Tuning a nanobody against a Tatumella phage protein

The surface this nanobody covers on its target, a phage protein from Tatumella, is built from helices, with positively charged lysines lying beside a patch of mostly nonpolar side chains. All structures and effects on binding described here come from computation, and none has been tested by experiment.

Target sequence: MRRNKQEKLTESVLGEAVISLLEVNAPLNGSTLANCIKHMITVEVNPERSHALCCALAEVKASLSSAREADSVKTSAIPAFKDIKKH

Starting nanobody: QVQLVQSGGGLVQAGGSLRLSCAASVRSSSILEIGWYRQAPGKQRELVADIDSGGITNYADSGKGRFTISRDNAKNTVYLQMNRLKPEDTAVYYCHAIVYRGPFSNAWGQGTQVTVSS

Here is the predicted structure of the unmutated complex.
């Protein structure tokens, strides 16, 4: 599967967040993952990584909203970052 | 480019209340997340509360039940209402926002001192 550099970096920082939670035996779910990524954003100094972390956060939150909204309403209120999980 | 201007804060007696405000230079529709962090001397900056574009709030345990975050989308402003303040709430409070206007960006406010005396 071909993926651009931004998508690869976004997946990489998402993996870092997952590994961080696993290393401290924290629960692994959408909420804990989002909180972990928010913390990573607050300390990141590299602009490309900071952007990738923001993308990762948007994906996690879109995934949580899609799971809940699949029973009731569309997710069109989410910002236009390609509605990350609508594929 | 995104500016966050904070107001509120100051000195208050234990048990008192304060309301912090953070006005953003961008429309609320561009704000993915906005909230408050705090940093006491010698400690790491920690989350206090945030609110996302859908209105979902998240609170740290230290202020849960005492602090309320809210947005006024017409004014592009977020508020933190802090009640029943304790000396351990003494810190510099920072507004932080994650914004999407094509690329993502994030920004910090200038910080405001909150001091709770016993």
């Amino acid at each position: 599967m071909r993926r651009n550099k931004q998508e690869k970096l976004t997946e990489s920082v998402l993996g870092e967040a997952v590994i961080s939670l696993l290393e401290v035996n924290a629960p692994l779910n959408g909420s804990t993952l989002a909180n972990c990524i928010k913390h990573m954003i607050t300390v990141e100094v590299n602009p490309e990584r900071s952007h990738a972390l923001c993308c990762a956060l948007a994906e996690v939150k879109a995934s949580l909203s899609s799971a809940r909204e699949a029973d009731s309403v569309k997710t069109s209120a989410i910002p236009a970052f390609k509605d990350i999980k609508k594929h | 480019q995104v500016q966050l201007v904070q107001s509120g804060g100051g000195l208050v007696q234990a048990g008192g209340s304060l309301r912090l405000s953070c006005a953003a230079s961008v429309r609320s529709s561009s704000i993915l997340e906005i909230g408050w962090y705090r940093q006491a001397p010698g400690k790491q900056r920690e989350l206090v509360a945030d609110i996302d574009s859908g209105g979902i709030t998240n609170y740290a345990d230290s202020g849960k039940g005492r602090f309320t975050i809210s947005r006024d989308n017409a004014k592009n402003t977020v508020y933190l209402q802090m009640n029943r303040l304790k000396p351990e709430d003494t810190a510099v409070y920072y507004c932080h926002a994650i914004v999407y206007r094509g690329p993502f960006s994030n920004a910090w406010g200038q910080g405001t001192q909150v001091t709770v005396s016993s």

Residues are numbered sequentially along each chain, without an antibody numbering scheme. Every change is made in the binder, and each mutant is built on and compared with the baseline, the best design so far.

1. The binder's E33, in CDR1, forms salt bridges with the target's K38 and K61 and rests against K61. Would you estimate that E33D improves, impairs or maintains binding? It likely maintains it, so the baseline stays. The shorter aspartate keeps both bridges and leans on K38, while the binder's D52 stops packing against K61. Either acid seems able to reach these lysines.

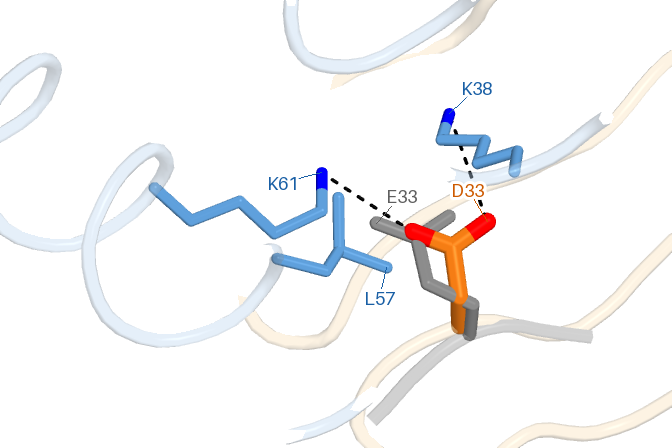
E33D near the target's K38, L57 and K61, with the old side chain in gray, the new one in orange and target residues in blue. Here and below, any dashes link polar atoms that lie close in one sampled model; the text counts only contacts that most of the models share.

2. N106, in CDR3, lies against the target's I41 and hydrogen-bonds to its S50. Does N106Y outperform the baseline at binding? No, it is predicted to underperform and is dropped. The model cannot place this mutant reliably, and a tyrosine ring may be too bulky for the space.

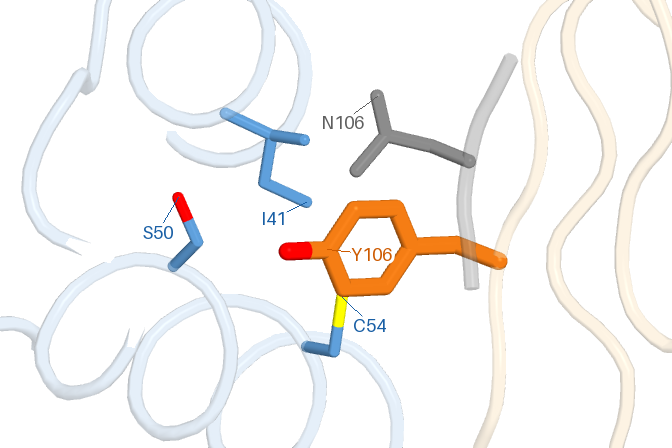
N106Y with the target's I41, S50 and C54.

3. F104, also in CDR3, sits against the target's H51, C54, C55 and A58, and its backbone hydrogen-bonds to H51. Does binding get worse or better with F104I? Worse, most likely, so phenylalanine stays. No dependable binding geometry emerges. Isoleucine is also hydrophobic, but its branched shape probably cannot cover the surface as a flat ring does.

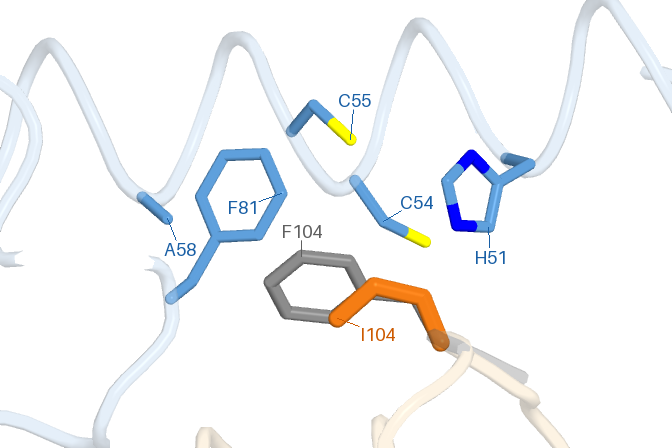
F104I laid onto the earlier design's pose, with the target's H51, C54, C55 and A58.

4. E33 pairs with the target's K38 and K61, while D52, in CDR2, both touches K61 and forms a salt bridge with it. Is binding lower or higher after E33I+D52Y? Lower, by prediction, and the pair is discarded. The mutant's placement is uncertain. Removing two negative charges plausibly leaves the lysines short of partners, though neither change can be blamed alone.

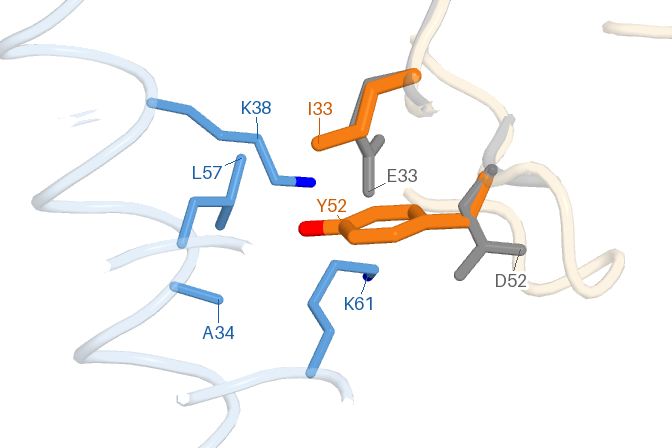
E33I+D52Y laid onto the earlier design's pose, near the target's K38, L57 and K61.

5. L32, in CDR1, only grazes the target's A58, and H96, in CDR3, brushes its I41 and T42. Would you expect L32R+H96A to improve, impair or maintain binding? It likely impairs it severely and is not kept. No convincing complex is found. Such light contacts explain little, but arginine may be unwelcome near the target's lysines, or histidine may help support the binder's loop.

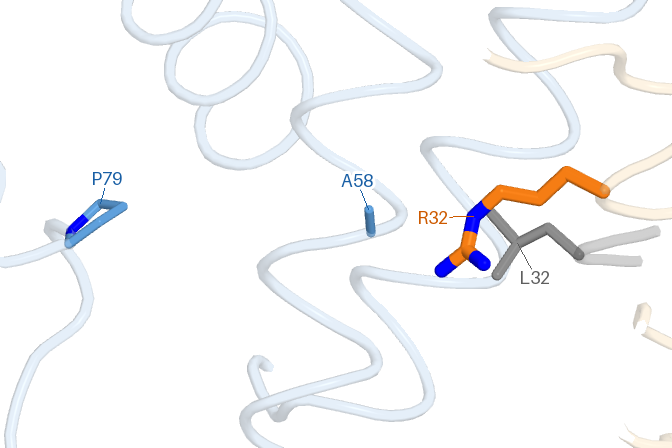
L32R with the target's A58 and P79.

6. E33 and D52 both bridge to the target's K61, and E33 also reaches K38. Does E33H+D52E outperform the baseline? No, its predicted binding falls far short, and both original acids stay. The model settles on no clear arrangement. Histidine gives up a negative charge and glutamate moves the other farther out, so either could upset the pairing with the lysines.

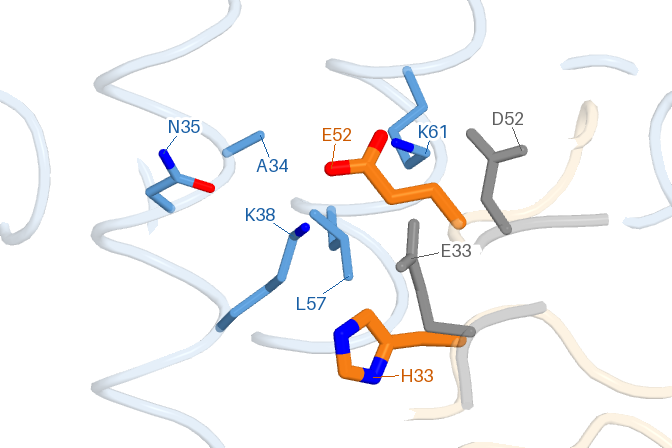
E33H+D52E laid onto the earlier design's pose, near the target's N35, K38 and K61.

7. I98, in CDR3, nestles against the target's I41 and C54. Does binding get worse or better with I98L? Most likely worse, so the baseline is unchanged, and the mutant's position on the target is unresolved. Leucine is the same size as isoleucine but branches farther from the backbone, which suggests that shape matters here.

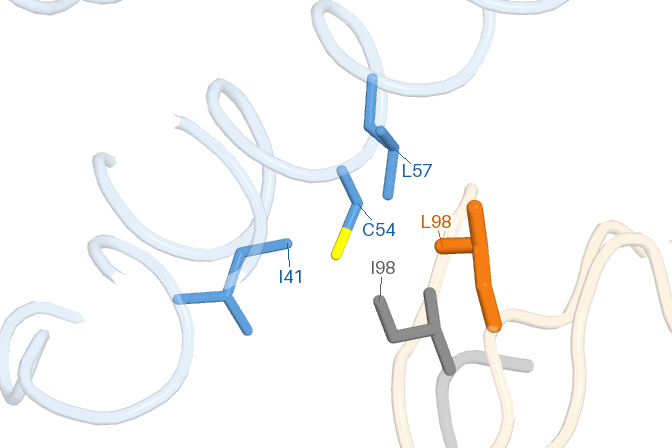
I98L with the target's I41, C54 and L57.

8. I98F puts an aromatic ring at the same position, where isoleucine touches the target's I41 and C54. Is binding lower or higher afterward? Much lower, the model predicts, and isoleucine stays. No trustworthy fit appears. Together with the leucine result, this points to a snug site that tolerates extra bulk even less than different branching.

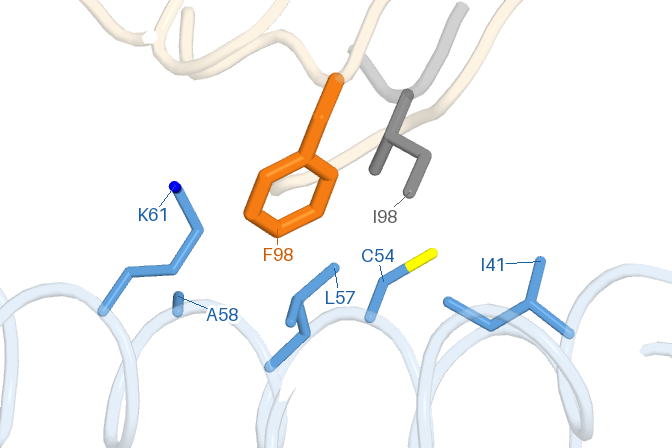
I98F with the target's I41, C54, L57, A58 and K61.

9. S53, in CDR2, has no lasting contact with the target, and H96 just skims the target's I41 and T42. Would you estimate that S53D+H96R improves, impairs or maintains binding? It likely impairs it greatly and is set aside. The docking is unreliable, and the contacts offer no clear cause. Both mutants that replace H96 fare badly, but each carries a second change, so the histidine's importance is only a suspicion.

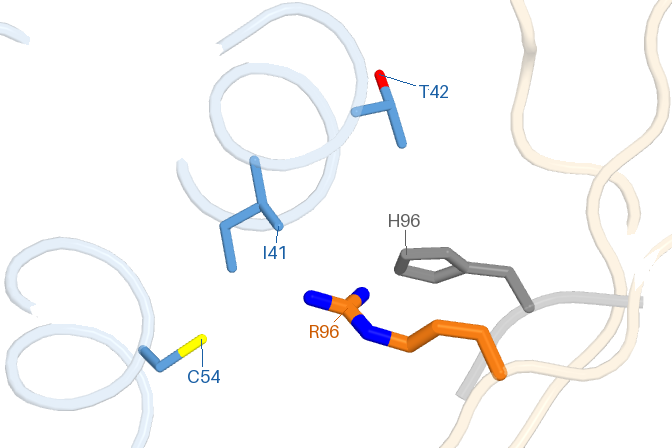
H96R with the target's I41, T42 and C54.

10. N106 touches the target's I41 and hydrogen-bonds to its S50. Does N106V outperform the baseline at binding? Yes, it is predicted to, and it becomes the new baseline. Valine keeps the contact with I41 but gives up the bond to S50, and the backbone bond from the binder's F104 to the target's H51 also disappears. A compact nonpolar group probably suits I41 better than a polar amide or a large tyrosine, enough to outweigh those losses.

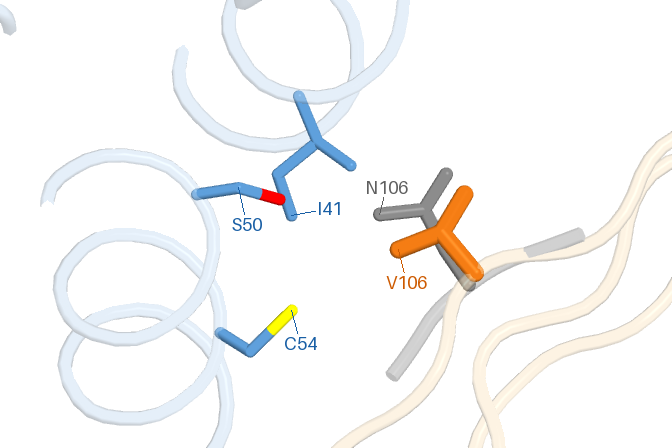
N106V with the target's I41, S50 and C54.

11. D50, in CDR2, forms a salt bridge with the target's K38, and F104 now rests on the target's H51, C54 and C55. Does binding get worse or better with D50V+F104L? Far worse, most likely, so neither change is kept. The model finds no reliable way to seat the binder. A charge pair and an aromatic ring are lost together, and their shares of the damage cannot be separated.

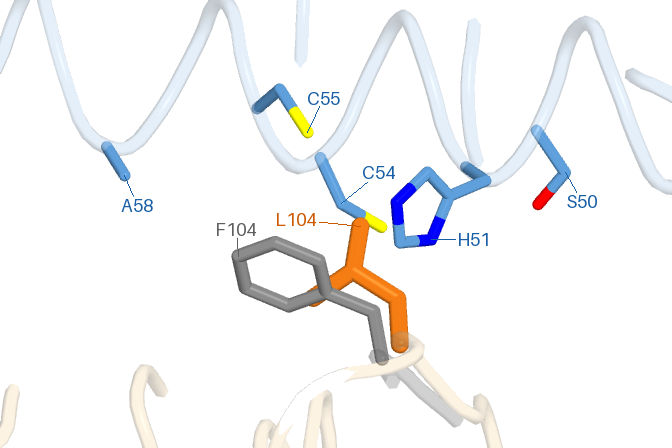
F104L laid onto the earlier design's pose, with the target's H51, C54, C55 and A58.

12. F104N swaps the ring covering the target's H51, C54 and C55 for a small amide. Is binding lower or higher after this change? Much lower, by prediction, and the baseline holds. The binding mode is left in doubt. Asparagine presumably offers too little nonpolar surface to replace the ring over the cysteines.

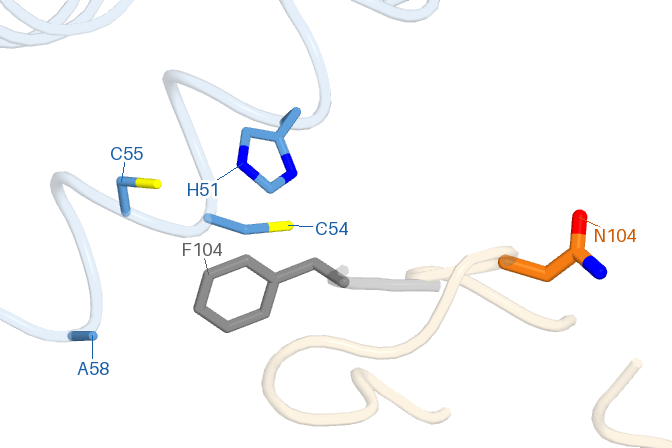
F104N laid onto the earlier design's pose, with the target's H51, C54, C55 and A58.

13. D50 pairs with the target's K38. Would you expect D50E to improve, impair or maintain binding? It likely impairs it sharply, so aspartate stays. Yet glutamate keeps the salt bridge and even packs against K38, so the contacts do not explain the drop. The extra carbon may crowd the site or strain the pairing.

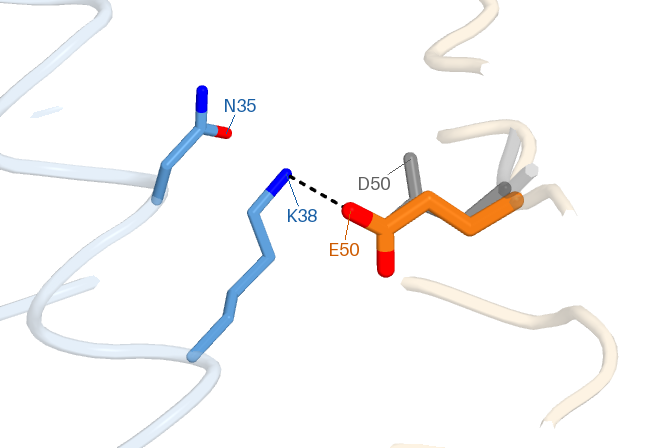
D50E with the target's N35 and K38.

14. N58, in CDR2, hydrogen-bonds to the target's N35. Does N58G outperform the baseline? No, it is predicted to bind less well and is dropped. Glycine makes no consistent contact with the target. Losing the side chain may leave a gap at this edge of the interface or loosen the binder's backbone.

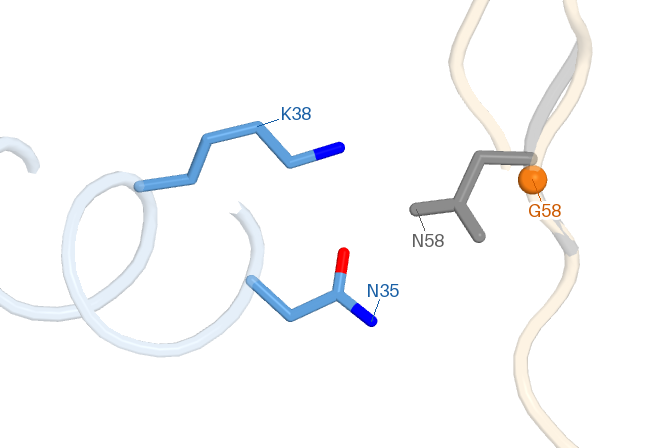
N58G with the target's N35 and K38.

15. P103, next to F104 in CDR3, has no regular contact with the target. Does binding get worse or better with P103R? Better, most likely, and this mutant becomes the baseline, carrying V106 with it. Arginine lies against the target's H51, and the backbone hydrogen bond from F104 to H51 returns. The long side chain adds contact, and removing proline may also let the loop settle more favorably.

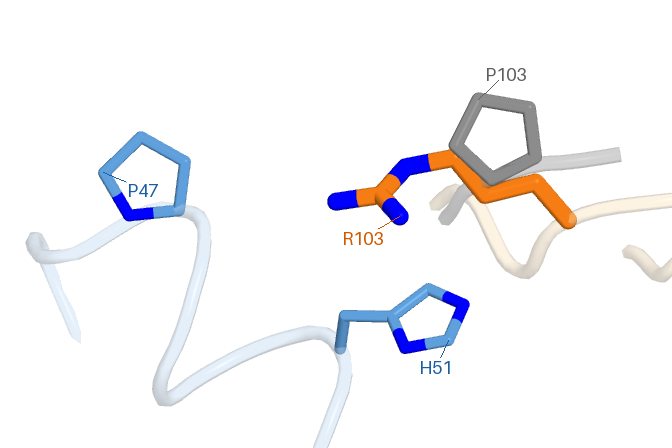
P103R with the target's P47 and H51.

16. With R103 beside it, F104 covers the target's H51, C54 and C55 and bonds to H51 through its backbone. Is binding lower or higher after F104I in this setting? Far lower, the model predicts, so phenylalanine remains. Again the mutant cannot be placed with confidence. The altered loop appears no better able to use a branched chain in place of the ring.

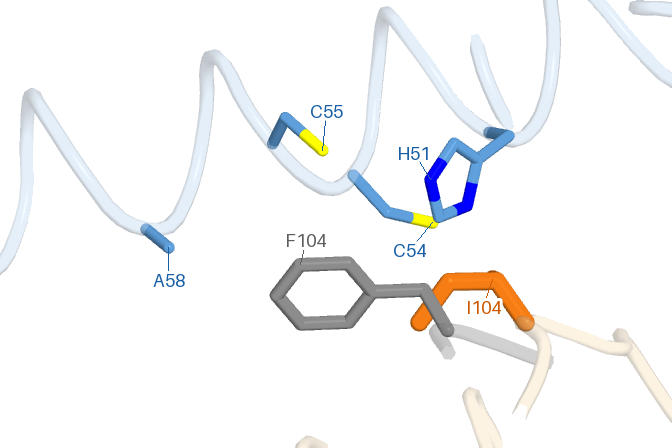
F104I with the target's H51, C54, C55 and A58.

17. N58 still hydrogen-bonds to the target's N35. Would you estimate that N58T improves, impairs or maintains binding? It likely maintains it, and the baseline keeps asparagine. Threonine loses the bond and only brushes the target's N35 and K38. The bond therefore seems dispensable, and the glycine result more likely reflects having no side chain at all.

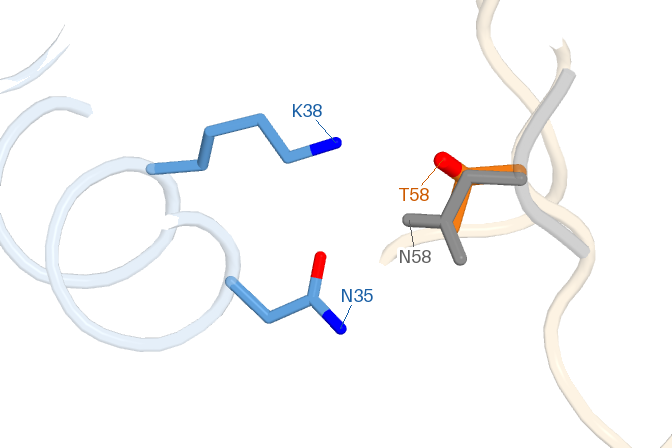
N58T with the target's N35 and K38.

18. F104 spans the target's H51, C54 and C55, with its backbone bonded to H51. Does F104S outperform the baseline? No, it is predicted to underperform and is not adopted. The binder shifts on the target. Serine keeps the backbone bond, adds another hydrogen bond to H51 and touches H51 and C54 but not C55, while the binder's I98 gains contact with the target's I41. These adjustments may soften the loss of the ring without making up for it.

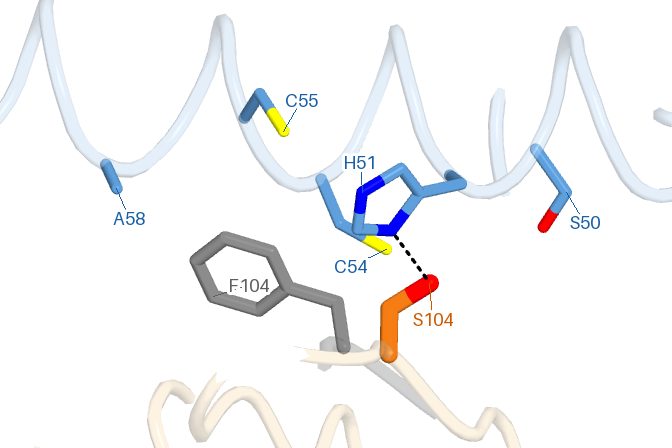
F104S with the target's S50, H51, C54 and C55.

19. L32 now packs against the target's A58, and G55, in CDR2, makes no sustained contact. Does binding get worse or better with L32M+G55A? Better, most likely, and both changes are carried forward. Methionine keeps A58 and also reaches the target's L57, while alanine stays clear of the target. Wider hydrophobic contact is a plausible reason, but alanine could help by stiffening its loop, and neither change is tried alone.

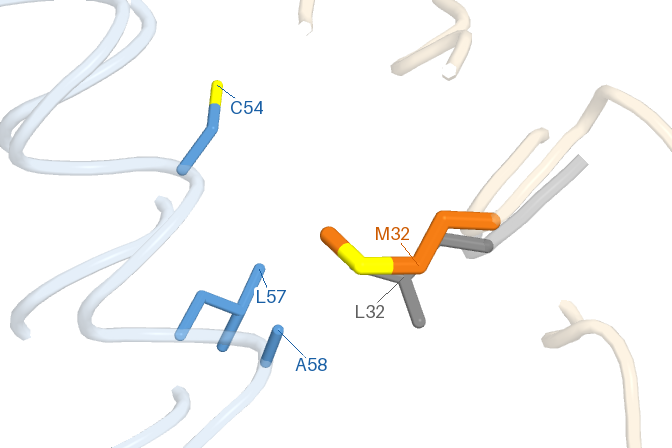
L32M with the target's C54, L57 and A58.

The best design overall combines L32M+G55A+P103R+N106V. It is predicted to bind far better than the starting nanobody, with a confidently modeled interface.

Final nanobody: QVQLVQSGGGLVQAGGSLRLSCAASVRSSSIMEIGWYRQAPGKQRELVADIDSGAITNYADSGKGRFTISRDNAKNTVYLQMNRLKPEDTAVYYCHAIVYRGRFSVAWGQGTQVTVSS

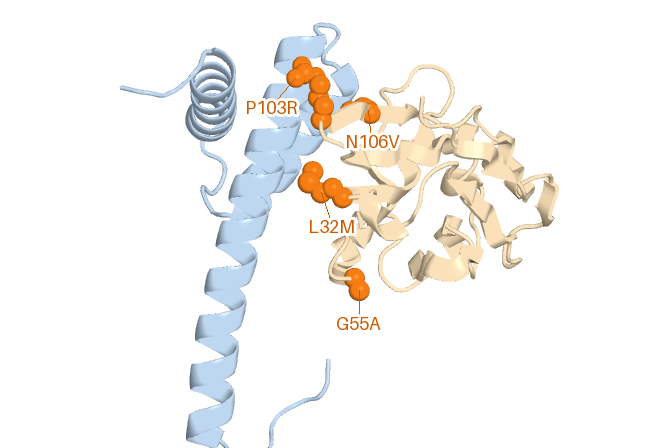
The whole final complex, with the target in pale blue, the binder in pale orange and the side chains that differ from the start as orange spheres.

Against the target's K38 and K61, the predictions favor a cluster of acids at binder positions 33, 50 and 52. Position 33 accepts either acid, while position 50 prefers the shorter aspartate. Near the target's N35, position 58 accepts asparagine or threonine.

Over the nonpolar patch, they favor closely matched shapes: phenylalanine at 104 against the target's H51, C54 and C55, isoleucine at 98 against C54, and a compact valine at 106 against I41. Arginine at 103 adds contact with H51, and methionine at 32, supported only together with alanine at 55, reaches L57 and A58. The binder's framework residues Y37 and W108 rest on the target's T42 but are never varied.

The predictions argue against replacing the ring at 104, putting leucine or phenylalanine at 98, tyrosine at 106 or glycine at 58, and lengthening D50. Stripping charge from the acid cluster or replacing H96 also looks risky, though that evidence comes only from paired changes. On this surface, side chains that fit appear to matter more than extra hydrogen bonds.